# Mutating a nanobody against LptB

LptB is the ATP-binding subunit of the bacterial lipopolysaccharide export system. The site was a largely helical surface, bordered by loops, that mixed hydrophobic and charged side chains. Nothing was measured: all structures and binding outcomes were computed.

Target: MSGTALSIRGLTKRFGGLTAVDHVDLDLVSGKLNAIIGPNGAGKTTLFNLISGIIRADEGAVLFEGKDVAQAKPHQIVAAGISRTLQIKSVFSGLSVEDNLRIAVFAHNKTFSFLRPARGFRSVTERVDELLEIVGLTRLRHRLAGTISYGDLALLELGIALANDPKLLLLDEPICGMSPNETEKTVAKIQDLAGRMNVVLIEHDMEVVFAIADDVTVMANGKVLARGKPKDIAANQEVQDVYLGAPEGDL

Starting nanobody: QVQLVESGGGVVQPGRSLRLSCAASGSIDDILLMGWYRQAPGKQRELVASIFIDGDYTNYADSVKGRFTISRDNSKNTMYLQMNSLKPEDTAVYYCYALVYDDDDDDYLNLEQYWGQGTQVTVSS

In silico complex, binder last:
């Protein structure tokens, strides 16, 4: 179970006079649910954009399975086994849940057909059925995506990302803004996925993360401020100072 | 680039049938899915039926299941909507729709939506 899922070395990204990610060093732990938190503007989204190949780093490296992917394009990142929720620009709200998954499976097969010759091909329908079961949406398969709950939409986004058969799954605010019931269902699915593959998520609020993460990294001002278990992060004075107070329970 | 041209709309009595056609042209090899949407006056555009180019998997709105059939003729790059047992509620502008891979981009999953100009279907006594 131990090991490194992803290794980030001196990673830096500038936008004009702003250094959004500033010489970040970080090893994400294999076999655990890793979380990255921090206030708005801390560099979390820029870090995910760098890992997923949406933007190119100015300096440093992102090491995945012995390869530096810091300069890789998105299709090369997906081919290496890294997938991110909402890497596809939209869920098609006017199409069914099943059709959204079918589009993702078909598009993956078209883009990466060269990756599959040594293994048998699942039919598109078989893969869609599998994804529906993995994310718990089989009952809703014929519903229009625009009519399902926010929590079920998050599960659909998970399924779309899983169409790429990832080794590392990047989750962008997967539970932020959910009701308690939606959070419980989504958390259960994320934890189940973390038993099968490496999972990293970002969230804004410390409280949201404590329900689900095994290992927490705090970013501030484009840098890593602290790292540890959720309770150690909650007790960390520097972390509390960056958030301008205590977790929600102190109010 | 994909162009979509609808035909077959018209005025019919309740209980009768119409067949809509949508001819696709341009960069048609990259079409993933085609479908029909409709928009009644004062309402939002809604999906009626869709068909995936490979495998011919179809999906229908509940309001048209059992009455409408989507199909296509690969040799003519033409999609059809057979509309049987028409009701006044089916009165709308019907739009052909295509979901297409972007040829200019070798990045992961870049999809473009294309729409026809629409054809009027009026069901009235």
């Amino acid at each position: 179970m131990s090991g490194t899922a992803l290794s980030i070395r001196g990673l830096t990204k500038r936008f004009g006079g702003l250094t959004a990610v500033d010489h970040v060093d970080l090893d994400l732990v294999s076999g655990k649910l890793n979380a990255i938190i921090g206030p708005n503007g801390a560099g979390k989204t820029t870090l995910f954009n760098l890992i997923s190949g949406i933007i190119r780093a100015d300096e440093g490296a992102v090491l995945f399975e012995g390869k530096d992917v810091a300069q890789a394009k998105p299709h090369q990142i997906v081919a290496a086994g890294i997938s991110r929720t909402l890497q596809i620009k939209s869920v098609f709200s006017g199409l069914s849940v099943e059709d959204n998954l079918r589009i993702a499976v078909f598009a993956h097969n078209k883009t990466f057909s060269f990756l599959r010759p040594a293994r048998g091909f699942r039919s598109v329908t078989e893969r869609v059925d599998e994804l529906l079961e993995i994310v718990g949406l089989t009952r809703l398969r014929h519903r229009l995506a625009g009519t399902i709950s926010y929590g079920d939409l998050a599960l659909l986004e998970l399924g779309i990302a899983l169409a790429n058969d990832p080794k590392l799954l990047l989750l962008d605010e997967p539970i932020c803004g959910m009701s308690p019931n939606e959070t419980e269902k989504t958390v259960a699915k994320i934890q189940d996925l973390a038993g099968r593959m490496n999972v990293v998520l970002i969230e804004h609020d410390m409280e949201v993360v404590f329900a689900i993460a095994d290992d927490v990294t705090v970013m501030a001002n484009g840098k890593v401020l602290a790292r540890g278990k959720p309770k150690d992060i909650a007790a960390n004075q520097e972390v509390q100072d960056v958030y301008l107070g205590a977790p929600e329970g102190d109010l | 680039q994909v162009q979509l041209v609808e035909s077959g709309g018209g005025v019919v009595q309740p209980g009768r049938s119409l067949r809509l056609s949508c001819a696709a042209s341009g960069s048609i090899d990259d079409i993933l899915l085609m479908g029909w949407y409709r928009q009644a006056p004062g309402k939002q555009r809604e999906l009626v039926a869709s068909i995936f180019i490979d495998g011919d998997y179809t999906n229908y709105a509940d309001s048209v299941k059992g009455r409408f059939t989507i199909s296509r003729d690969n040799s003519k790059n033409t999609m059809y909507l057979q509309m049987n047992s028409l009701k006044p509620e089916d009165t709308a502008v019907y739009y052909c729709y295509a979901l297409v891979y972007d040829d200019d981009d070798d990045d992961y999953l870049n999809l473009e939506q294309y729409w026809g100009q629409g054809t009027q279907v009026t069901v009235s006594s």

Numbering runs sequentially along each chain, without an antibody scheme. Each candidate was made from the running best and compared with it.

## The CDR1 and CDR3 loops

The first candidate carried L32I/Y108P/Q113D. In CDR1, L32 had touched target I103 and F106. In CDR3, Y108 had lain against target H75, V78 and F112 and hydrogen-bonded to N164, while Q113 met target F92. Predicted binding was about unchanged, so the start remained the running best. I32 kept only target F106, P108 met target P74, and D113 had no lasting partner.

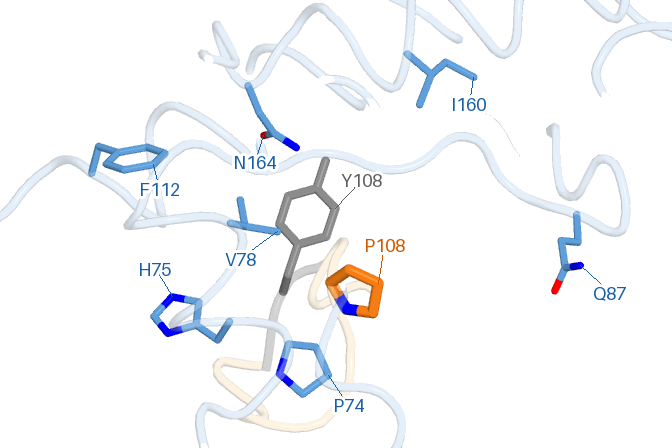
Y108P near target P74, H75 and N164, with the old side chain gray, the new one orange and target residues blue. In every panel, a dashed line is a polar contact in that particular model; some don't hold up in repeat predictions, and the text doesn't count them.

L33R changed a CDR1 leucine that had no regular partner. This candidate was expected to be a weaker binder and could not be placed reliably. A charge may be unwelcome so near target L95 and I103.

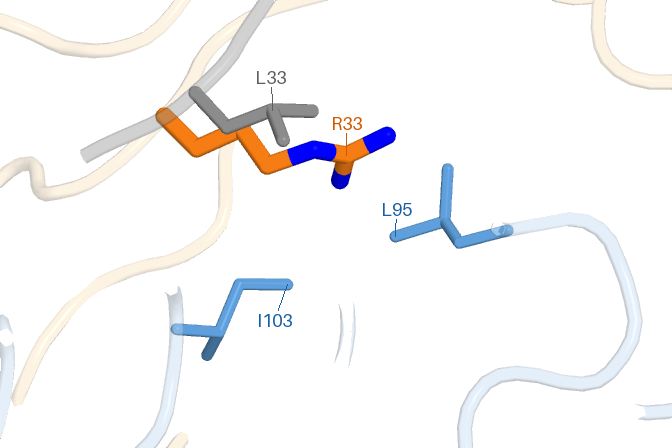
L33R beside target L95 and I103.

Next came Y101N/D105N in CDR3. Y101 had touched target A107 and K110 and hydrogen-bonded to the F106 backbone; D105 had no consistent contact. The pair was expected to be a stronger binder and became the running best. N101 only grazed target T111, N105 brushed target H75, and binder I53 gained target F106. With binder D30 also losing its salt bridge to target K110, the contacts did not explain the gain.

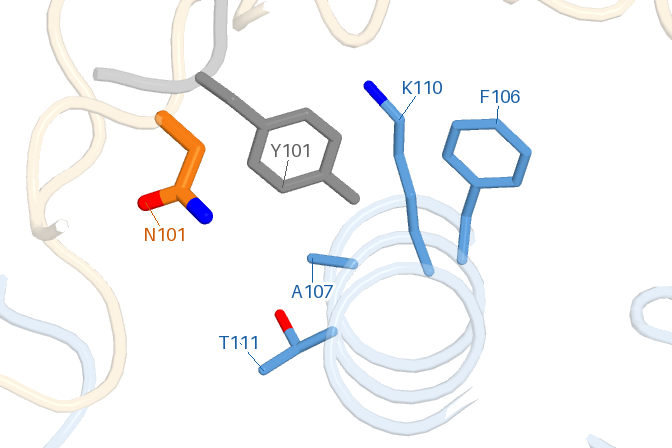
Y101N among target F106, A107, K110 and T111.

## CDR2 and the middle of CDR3

Y57W/N101Y enlarged CDR2's Y57, which rested on target R102, and restored tyrosine where N101 grazed target T111. A much weaker binder was expected. No dependable complex emerged, perhaps because this arrangement lacked room for larger rings.

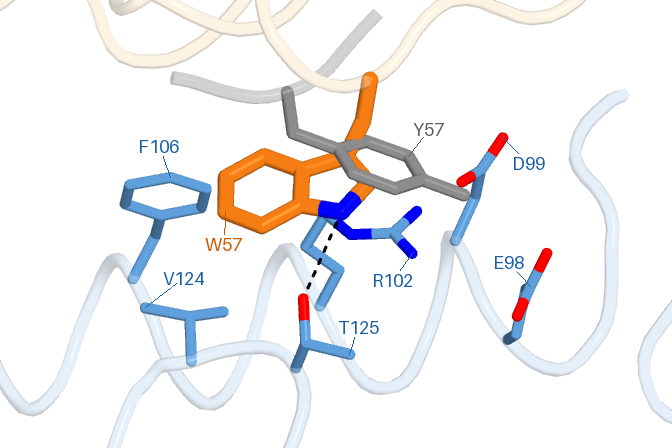
Y57W near target R102, F106 and V124.

N101Y/N110G paired the same reversion near target T111 with glycine at CDR3's N110, which had no settled contact. Predicted binding fell sharply. The placement was uncertain, and neither mutation could be singled out.

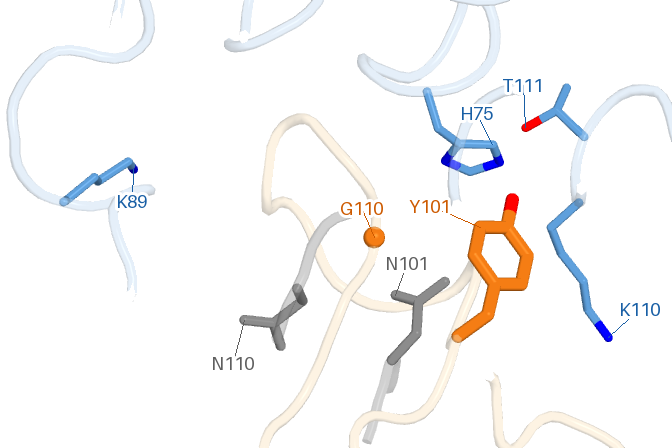
N101Y/N110G near target H75, K110 and T111.

In Y57W/N105D/Y108P, Y57 had touched target R102 and N105 had brushed target H75. Y108 had nestled among target P74, H75, V78, T111 and F112, hydrogen-bonding to target H108 and N164. This combination was expected to be a far weaker binder. Its position was unresolved, though losing so well-connected a tyrosine may have contributed.

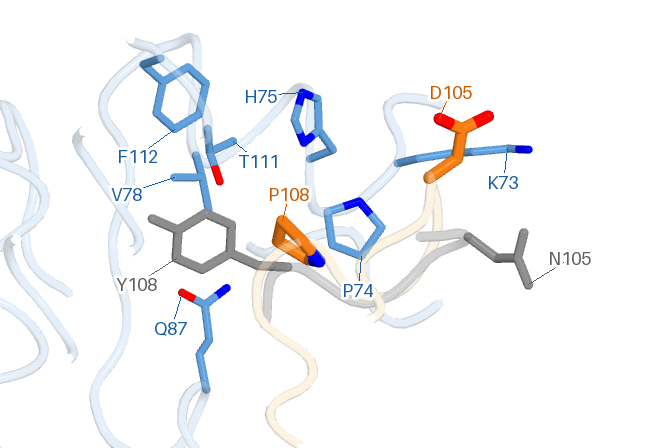
Y108P and N105D near target K73, P74, H75 and F112.

Y57W/N105D/N110G changed the same neighbors of target R102 and H75, along with the unengaged N110. Again the prediction was for a much weaker binder, without a trustworthy structure. Keeping Y108 was therefore not enough to protect it.

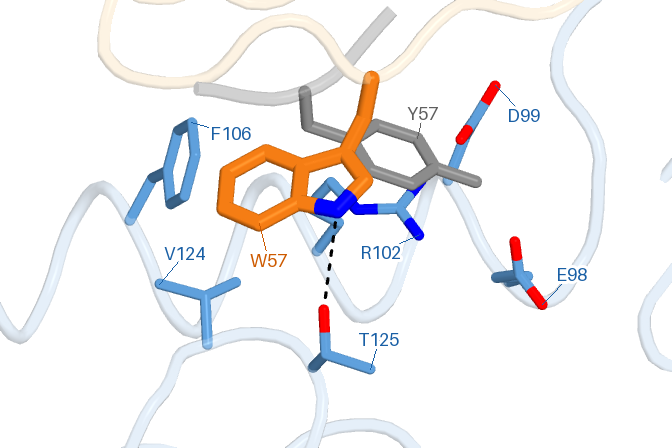
Y57W beside target E98, R102 and F106.

D54G/L99M/D107G altered CDR2's D54, against target F106, and CDR3's L99, against target F92 and I103; D107 had skimmed target P74. Expected binding dropped steeply, and no convincing complex formed. Two glycines may have loosened the loops, or methionine may have fitted the hydrophobic patch less well.

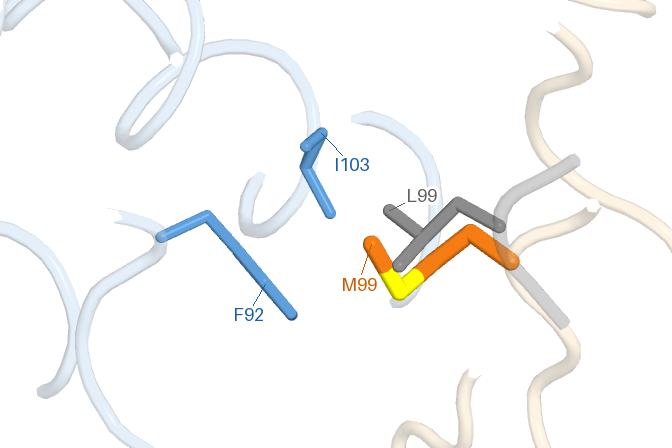
L99M beside target F92 and I103.

Y57W was then made alone, at the contact with target R102. It was expected to be a far weaker binder, with no reliable placement. Tryptophan was thus sufficient to upset this background, possibly through its bulk.

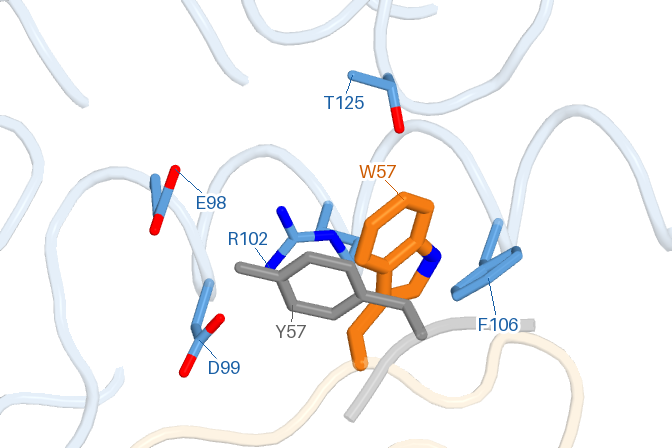
Y57W near target D99, R102 and T125.

N101Y alone replaced the asparagine grazing target T111. The candidate, too, was expected to be a much weaker binder and lacked a credible structure. This arrangement apparently favored the smaller residue, although the starting design had accommodated tyrosine.

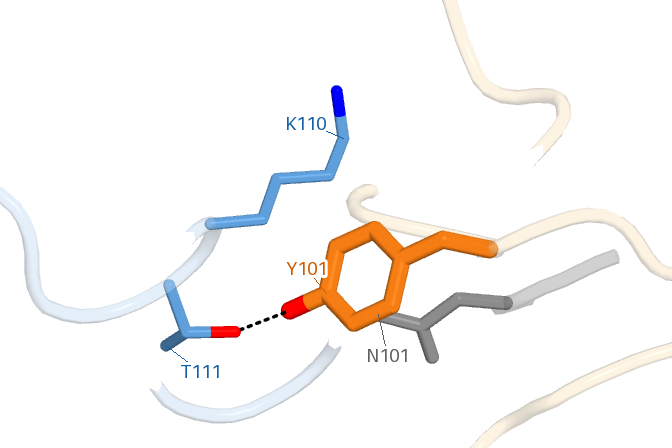
N101Y beside target K110 and T111.

Y57W/N101Y/Y108P combined mutations at the contacts with target R102, target T111 and the pocket around target H75 and N164. A stronger binder was expected, and it became the running best. The nanobody shifted. W57 spanned target R102, F106 and V124, Y101 met target A107 and K110 and hydrogen-bonded to T111, and P108 touched target L86. Only Y108P separated this candidate from Y57W/N101Y. Removing the anchored tyrosine and stiffening CDR3 plausibly allowed an orientation with room for both rings.

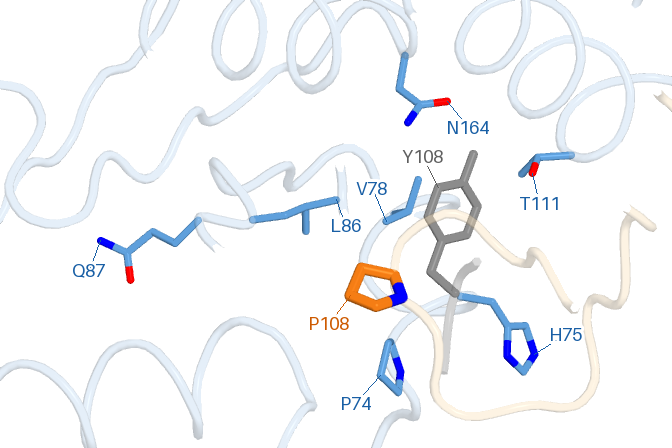
Y108P near target H75, L86 and N164.

## Around the target's F106 and H75

L33D/L109A/N110S changed L33, lightly touching target L95 and I103, CDR3's L109, against target L86 and I160, and N110, against target H75. This candidate was expected to be a far weaker binder and could not be positioned with confidence. As with L33R, a charge near hydrophobic residues was a possible cause, but so was shortening L109.

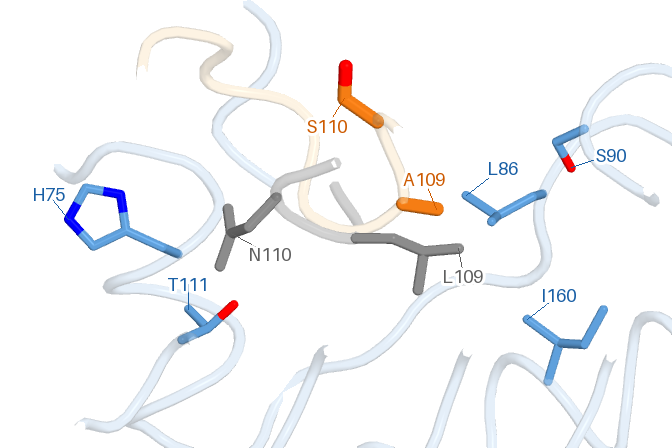
L109A and N110S near target H75, L86 and I160.

L32I was made alone, where leucine touched target F106 and K110. The expectation was a stronger binder, which became the running best. I32 kept target F106 and gained A107, although binder D30 lost the salt bridge to target K110 that it had regained in the shift. Isoleucine's branching near the backbone may have suited this nonpolar helix face in the new orientation.

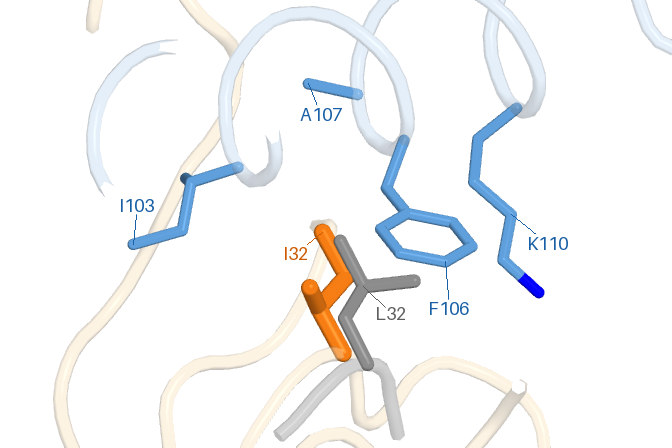
L32I among target F106, A107 and K110.

In N59S/Y101R, CDR2's N59 had hydrogen-bonded to the target G94 backbone and touched L95. Y101 had lain along target A107, K110 and T111. Predicted binding weakened greatly. The nanobody moved, S59 hydrogen-bonded to target D99, and R101 kept only the hydrogen bond to target T111. Lost ring packing or repulsion from target K110 could have been responsible, as could the shorter serine.

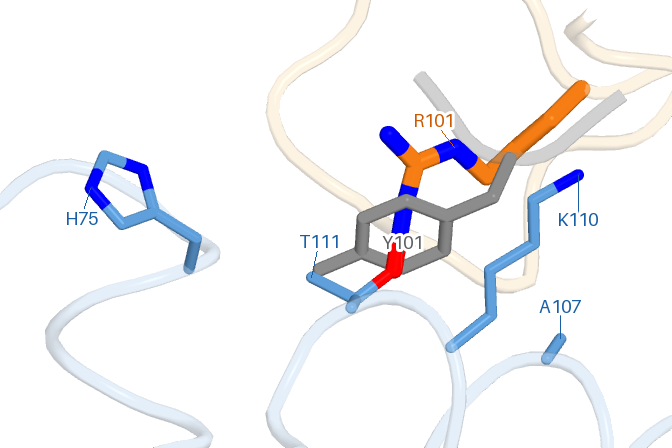
Y101R near target H75, A107, K110 and T111.

F52Y/Y101K added a hydroxyl to CDR2's F52, seated among target D99, R102, I103 and F106, and replaced Y101 beside target K110. It was expected to be a much weaker binder, with no well-defined complex. Positive charge at binder position 101 was again suspect, though the hydroxyl might also have crowded its pocket.

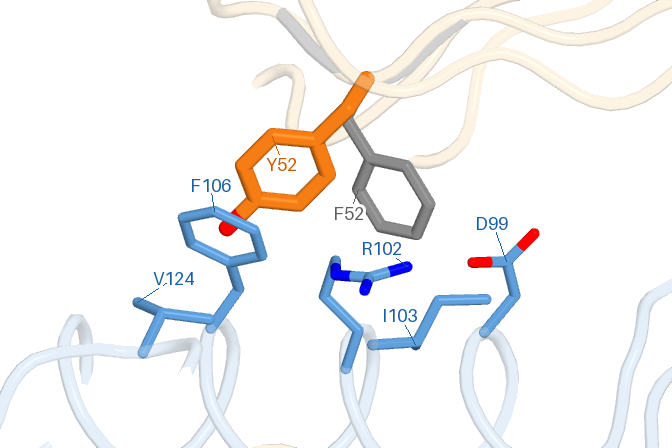
F52Y, laid onto the earlier design's pose, among target D99, R102, I103 and F106.

N110G/Q113D replaced N110, against target H75, and Q113, which brushed target F92. This pair was expected to be a stronger binder and was kept. G110 only skimmed target H75, and D113 had no regular partner. Binder Y101, however, left target A107 and gained a hydrogen bond to H75, while P108 reached target P74. Glycine may have let CDR3 resettle, but neither mutation was isolated.

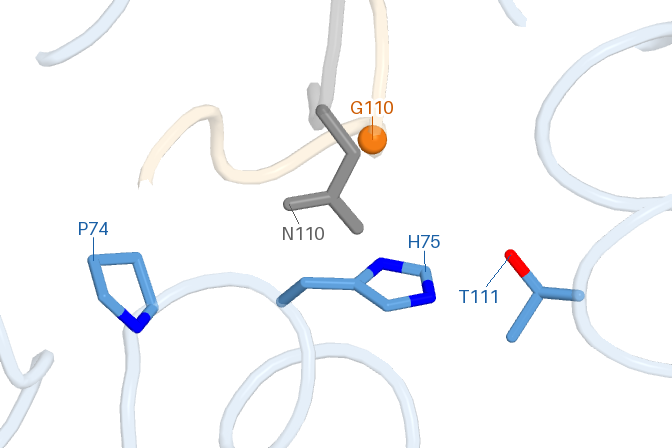
N110G near target P74, H75 and T111.

## The interface as a whole

That candidate was the best overall, differing from the start by L32I/Y57W/D105N/Y108P/N110G/Q113D. It was expected to be a far stronger binder than the start, with a confidently modelled interface.

Final nanobody: QVQLVESGGGVVQPGRSLRLSCAASGSIDDIILMGWYRQAPGKQRELVASIFIDGDWTNYADSVKGRFTISRDNSKNTMYLQMNSLKPEDTAVYYCYALVYDDDNDDPLGLEDYWGQGTQVTVSS

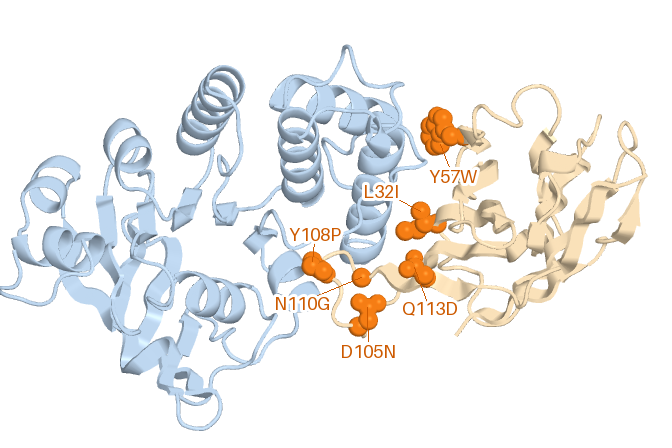
The final complex, with the target pale blue, the binder pale orange and side chains that differ from the start as orange spheres.

The predictions favored covering the target helix from D99 to A107 with aromatic and aliphatic side chains: binder F52 and W57 around target R102 and F106, I32 against target F106 and A107, and leucines 33 and 99 against target I103. At the polar edge, they favored binder Y101 hydrogen-bonding to target H75 and T111, with P108 beside target P74. The final model also placed binder N59 on the target G94 backbone and D104 in a salt bridge with target K73.

Charge at binder position 33 was disfavored, as were candidates with positive charge at 101, although the latter was never tested alone. Above all, the predictions favored W57, Y101 and P108 as a set: adding either ring or both while Y108 remained sharply weakened modelled binding.